A minibinder for the strand face of PqqD

The surface our binder covers is a patch of beta strands and neighboring loops on coenzyme PQQ synthesis protein D (PqqD) from Micromonospora. It displays two valines, a tyrosine and a phenylalanine, with an asparagine and an arginine alongside. The structures and effects on binding that follow are all computed, and none is measured.

The target sequence is: MLSVNPEVVWVDNDDEVRIYHPGTGEFQTLNATAARIWRKLANGAQIDDVVRDLATEFDAQDEHDRRQIDRDVREFVSELGQLGMLGPSRTAEAGR

The starting binder, 81 residues long, is: MKKLVKLADNLTKRETIKLILEAYSNGKEAVVIDLKTGEIVGHVDGSERGALEAARYVANEVKAPLDEPLPDDINIYEVVQ

Folding the sequences together gives this model.
Amino acid sequence: MLSVNPEVVWVDNDDEVRIYHPGTGEFQTLNATAARIWRKLANGAQIDDVVRDLATEFDAQDEHDRRQIDRDVREFVSELGQLGMLGPSRTAEAGR
Amino acid sequence: MKKLVKLADNLTKRETIKLILEAYSNGKEAVVIDLKTGEIVGHVDGSERGALEAARYVANEVKAPLDEPLPDDINIYEVVQ
Repeated sequence: MLSVNPEVVWVDNDDEVRIYHPGTGEFQTLNATAARIWRKLANGAQIDDVVRDLATEFDAQDEHDRRQIDRDVREFVSELGQLGMLGPSRTAEAGR
Repeated sequence: MKKLVKLADNLTKRETIKLILEAYSNGKEAVVIDLKTGEIVGHVDGSERGALEAARYVANEVKAPLDEPLPDDINIYEVVQ
């Protein structure tokens, strides 16, 4: 459902990602952790999948830590959405 | 002595912007040239400003949809020794 906006242009740079939105002029460089989230979304992961994967990667051992990861991921996704970097999947856009 | 090496043929607008960002990210010098006039209309010179100005020109001044081929008169070149 939510995915990388097909109108943006992005590239890998080592463990970072650079994103340019040609429609708005927005430019972002994502650090290693943010780039991991971005790449998962670009590969079709849903937010709950991203949170689960990050909790595993960071060896989050209790519910408090998992809730913190959930909050951080959702805040980051919201920020990217406000910048126009995320939107409906390409298939959904073609349909409506 | 610098020389220009064409990076690709038949680029789309998206692909051209991607090459601008890749050149910047890899520390490579590149120029976007309007072949009708011979003017350099974008210069990836190692600065973020240079890369963004080149990307903005391609995004806004080249009249093509993002995923369609650019007009034959715009292309990007790597500047090499």

The binder's first helix lays I17, K18, L21 and E22 over target V9 and V11, while its second covers target Y20, P22 and F27. Each mutant is made from the best design so far, the incumbent, and compared with it. Changes always refer to binder residues.

We begin with R14A/Y24Q, which scores far below the starting design. Binder R14 hydrogen-bonds to the backbone of target P6 and V8, and binder Y24 rests against target R18. Alanine cannot make those bonds, and glutamine has no ring. The mutant has no reliable placement on the target, and either loss could be responsible.

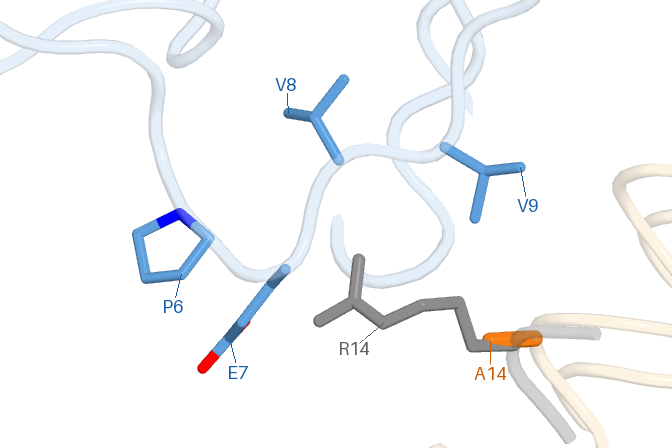
R14A beside target P6, E7, V8 and V9, with the old side chain gray, the new one orange and target residues blue. Each close-up shows one of several predicted models, with close polar atoms joined by dashes; some don't hold up in repeat predictions, and the text doesn't count them.

R14K/E48D is predicted to destabilize the complex severely, leaving no dependable model. Both charges are preserved, but lysine lacks arginine's broad array of hydrogen-bond donors, and aspartate may fall short of target F27, which binder E48 touches. Keeping the charges is evidently not enough.

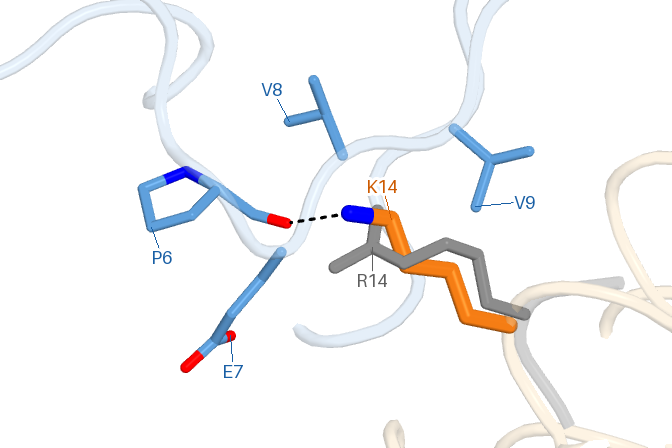
R14K with target P6, E7, V8 and V9.

Next, E22I/A59L scores far below the incumbent. The original residues touch target V11 and P22, respectively, and the mutant finds no convincing position. Leucine may crowd the proline, or beta-branched isoleucine may suit the first helix poorly; we cannot separate the two.

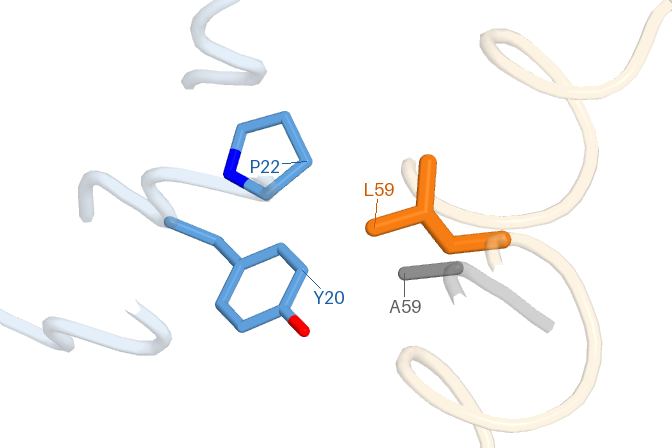
A59L next to target Y20 and P22.

With L21Y, the prediction is a greatly destabilized complex. Binder L21 sits mid-interface, among target V9, V11 and Y20. We have no trustworthy arrangement for the tyrosine, but a rigid ring with a polar tip is probably too large for that space.

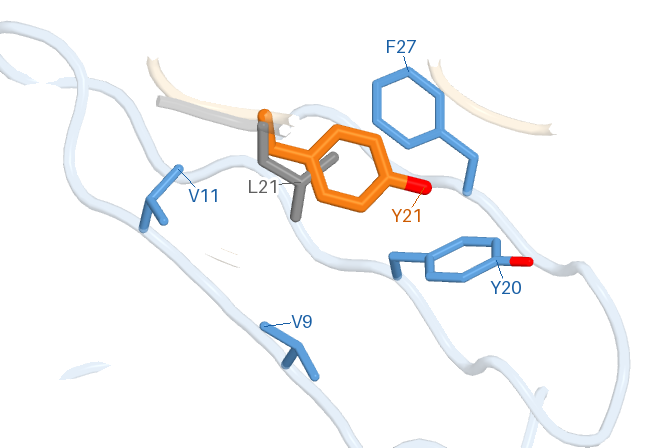
L21Y among target V9, V11, Y20 and F27.

Y24D/S25D scores far below the incumbent. Two acids near target R18 might look attractive, but they replace a ring that lies against that arginine and a serine that hydrogen-bonds to it while touching target N13. The binder's position becomes uncertain, suggesting that charge cannot substitute for this fit.

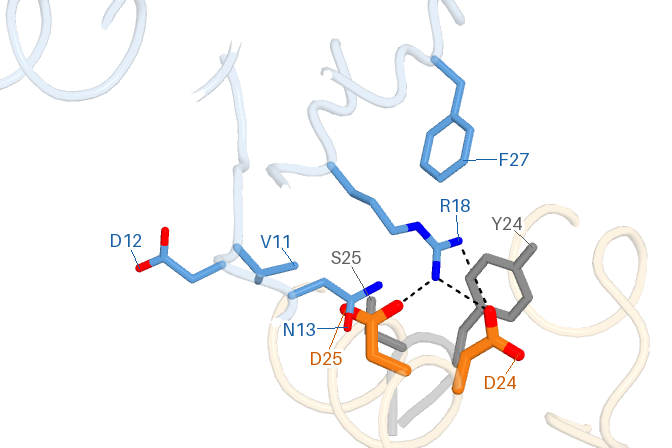
Y24D/S25D with target V11, D12, N13, R18 and F27.

R14L/E48Q is predicted to destabilize the complex. The leucine leans on target E7 and V9 but gives up arginine's hydrogen bonds to the target backbone, while the glutamine still touches target F27. Target Y20 also trades binder L21 for I17. The missing hydrogen bonds are a plausible cause, though neither change is tested alone.

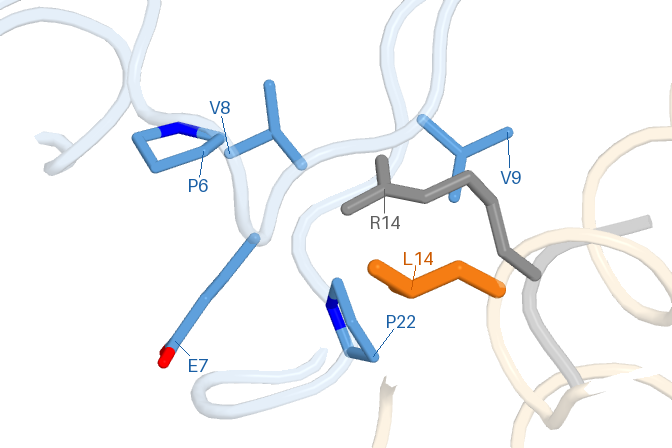
R14L alongside target P6, E7, V8, V9 and P22.

Y24D on its own scores below the incumbent. The aspartate forms a salt bridge with target R18, but the ring's packing is gone, and binder L21 loses target Y20. An exposed ion pair may not repay those losses. The penalty is milder than for Y24D/S25D, so S25D appears to add harm in that pair.

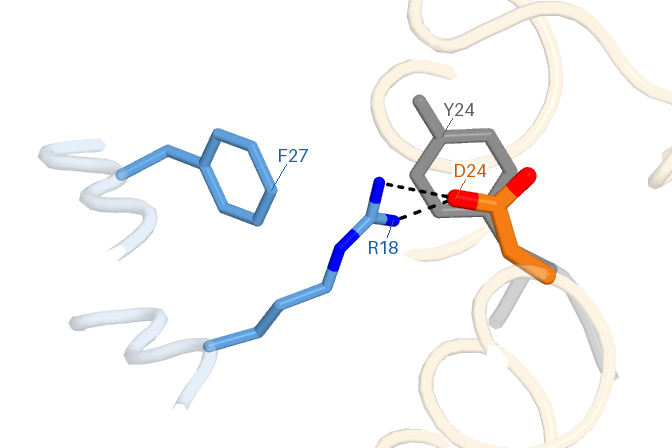
Y24D near target R18 and F27.

For E22P, the score falls far below the incumbent's. The glutamate lies against target V11, and with proline there is no credible bound structure. Proline lacks the backbone hydrogen-bond donor a helix needs, so it probably distorts the first helix.

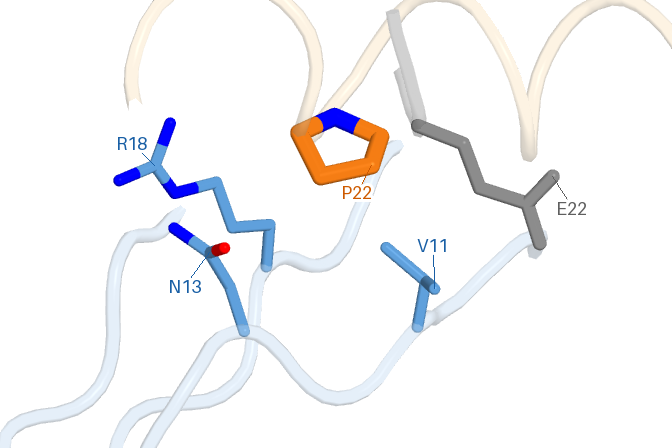
E22P with target V11, N13 and R18.

E22Q/A55R is predicted to destabilize the complex. The glutamine keeps target V11, and the arginine extends alanine's contact with target Y20 to F27. Binder I17 gains target Y20, but binder E48 loses target F27 and binder L52 loses both rings. The long, charged side chain seems to displace its neighbors.

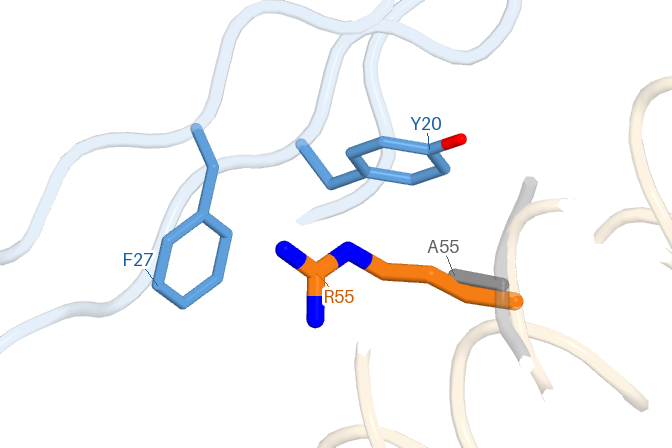
A55R beside target Y20 and F27.

S25N scores below the incumbent. Asparagine retains the serine's contact with target N13 and its hydrogen bond to target R18, and adds another to the backbone of target D12. Meanwhile binder L21 parts from target Y20. Perhaps accommodating the larger residue costs more in central packing than the extra bond returns.

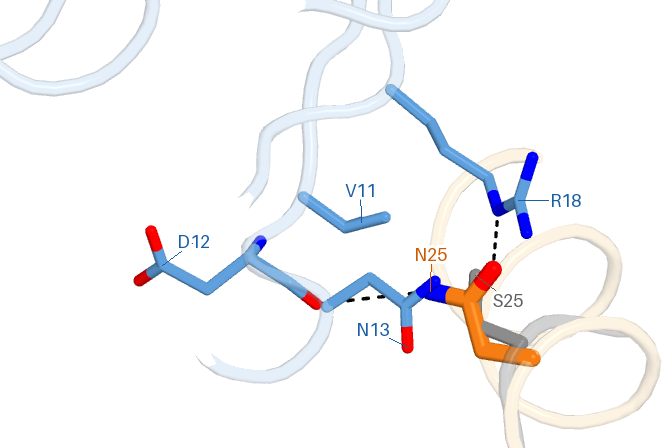
S25N with target V11, D12, N13 and R18.

K18Y/E22P brings a large predicted destabilization. Both original residues touch target V11, and the mutant cannot be placed with confidence. Since the proline alone does as much, we learn little about the tyrosine.

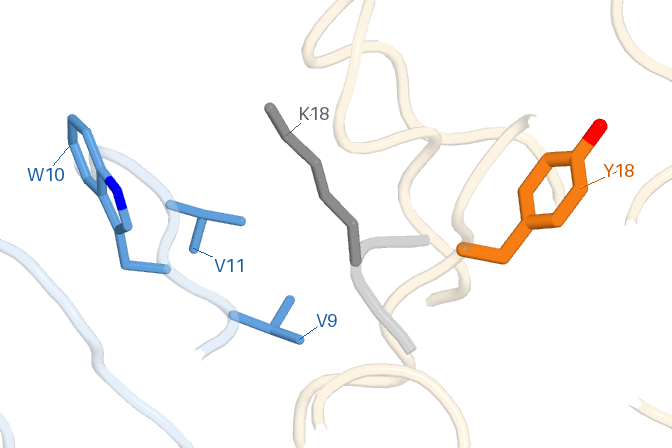
K18Y, laid onto the earlier design's pose, with target V9, W10 and V11.

E48L scores about level with the incumbent. Leucine touches target F27 just as glutamate does, which suggests that this contact does not need a charge. The starting design stays in place.

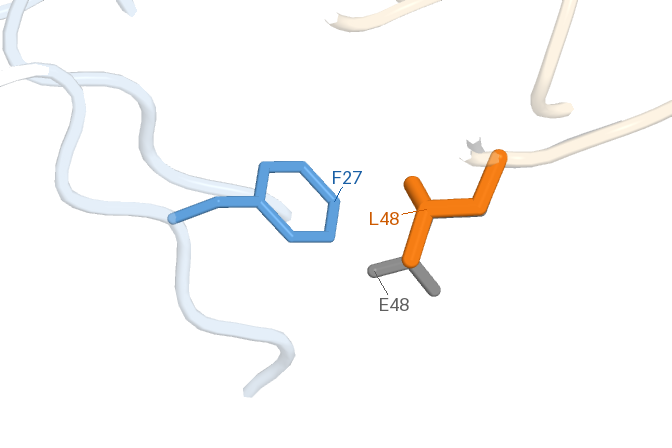
E48L next to target F27.

A55L is predicted to stabilize the complex. Leucine, in the second helix, keeps alanine's contact with target Y20. Binder L52 lets go of that ring, but binder L21 and Y24 both gain target F27. A moderately larger, nonpolar residue seems to settle the helices around the rings in a way arginine does not. This mutant becomes the incumbent.

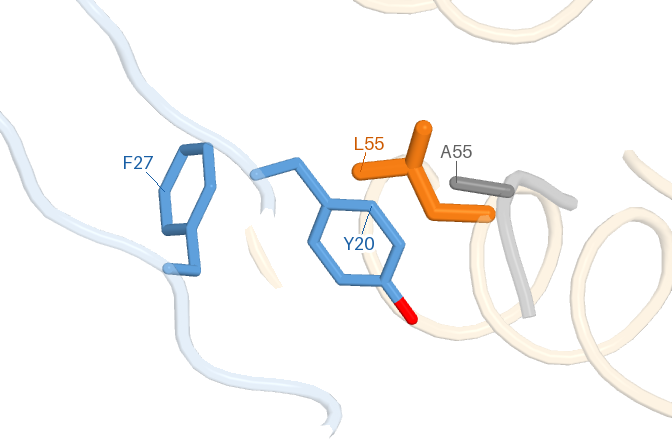
A55L beside target Y20 and F27.

On that background, S25Y scores far below the incumbent. Tyrosine lies against target N13 and R18 but loses the serine's hydrogen bond to the arginine. Elsewhere, binder N26 hydrogen-bonds to target N13, binder R14 gains target V9, and binder I17 loses target P22. Such scattered shifts suggest that the bulky ring nudges the whole helix.

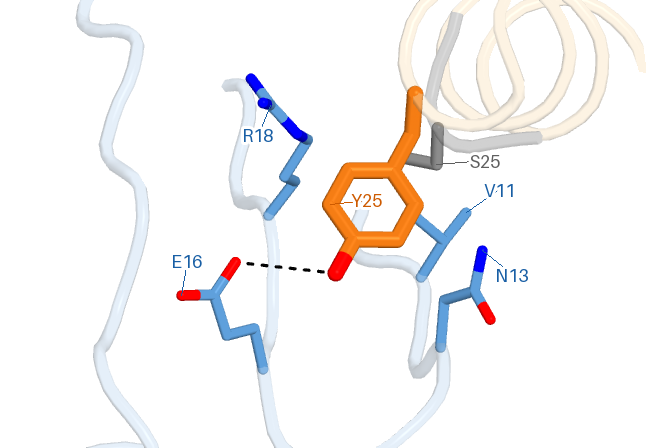
S25Y with target V11, N13, E16 and R18.

L4K/A51M scores above the incumbent. Binder A51 has no consistent target contact, whereas methionine reaches from the second helix to target F27. Binder Y24 leaves that ring, and binder S25 gains a backbone hydrogen bond with target N13. Binder position 4, in the first strand, makes no lasting contact either way, so methionine's flexible, nonpolar chain is the likelier contributor, although it is not isolated. Both changes are carried forward with A55L.

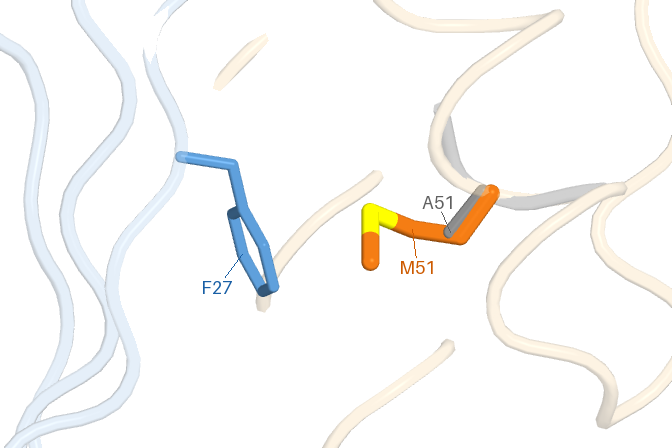
A51M next to target F27.

V32L/M51L leaves the predicted stability essentially unchanged. Leucine takes over methionine's contact with target F27, and binder position 32, in the second strand, stays off the interface. Either nonpolar chain seems able to cover the ring, and the incumbent is retained.

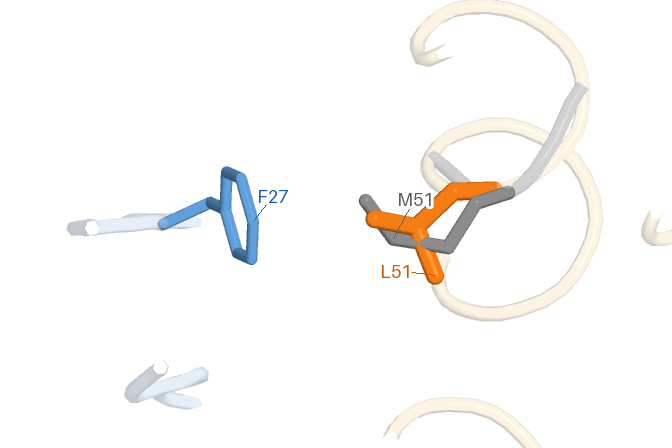
M51L with target F27.

L21W is predicted to destabilize the complex greatly. In the incumbent, this leucine touches target V9, V11, Y20 and F27; with tryptophan, no reliable complex emerges. As with tyrosine, the likely explanation is an aromatic ring too big for the site.

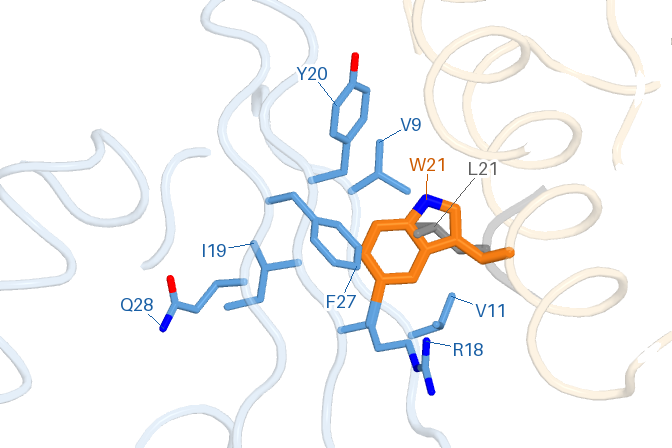
L21W amid target V9, V11, R18, Y20 and F27.

The best design overall is therefore L4K/A51M/A55L, which scores far above the start and has a confidently predicted interface.

Its sequence is: MKKKVKLADNLTKRETIKLILEAYSNGKEAVVIDLKTGEIVGHVDGSERGMLEALRYVANEVKAPLDEPLPDDINIYEVVQ

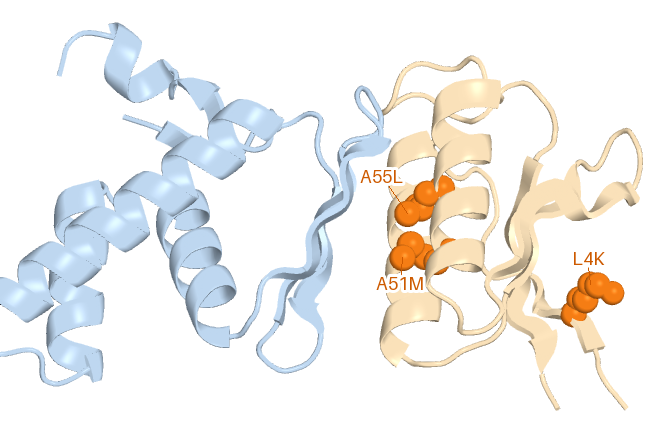
The final complex, with the target pale blue, the binder pale orange and the side chains of L4K/A51M/A55L as orange spheres.

So what does this target want? Along the binder's first helix, the predictions favor leucine at 21, between the target's valines and aromatic rings, with I17, K18 and E22 helping to cover those valines. They favor tyrosine at 24 against target R18, and a small hydrogen-bonding serine at 25 beside target N13 and R18. Arginine at 14, bonded to the target backbone, also seems preferred, though it is only ever replaced together with another residue.

On the binder's second helix, the predictions favor medium-sized nonpolar side chains: leucine at 55 against target Y20 and, probably, methionine or leucine at 51 against target F27. Position 48 accepts glutamate or leucine. They disfavor aromatic rings at 21, proline at 22, aspartate at 24, larger residues at 25 and, less certainly, arginine at 55. On this surface, an added salt bridge or hydrogen bond can still score lower when existing packing is lost along with it.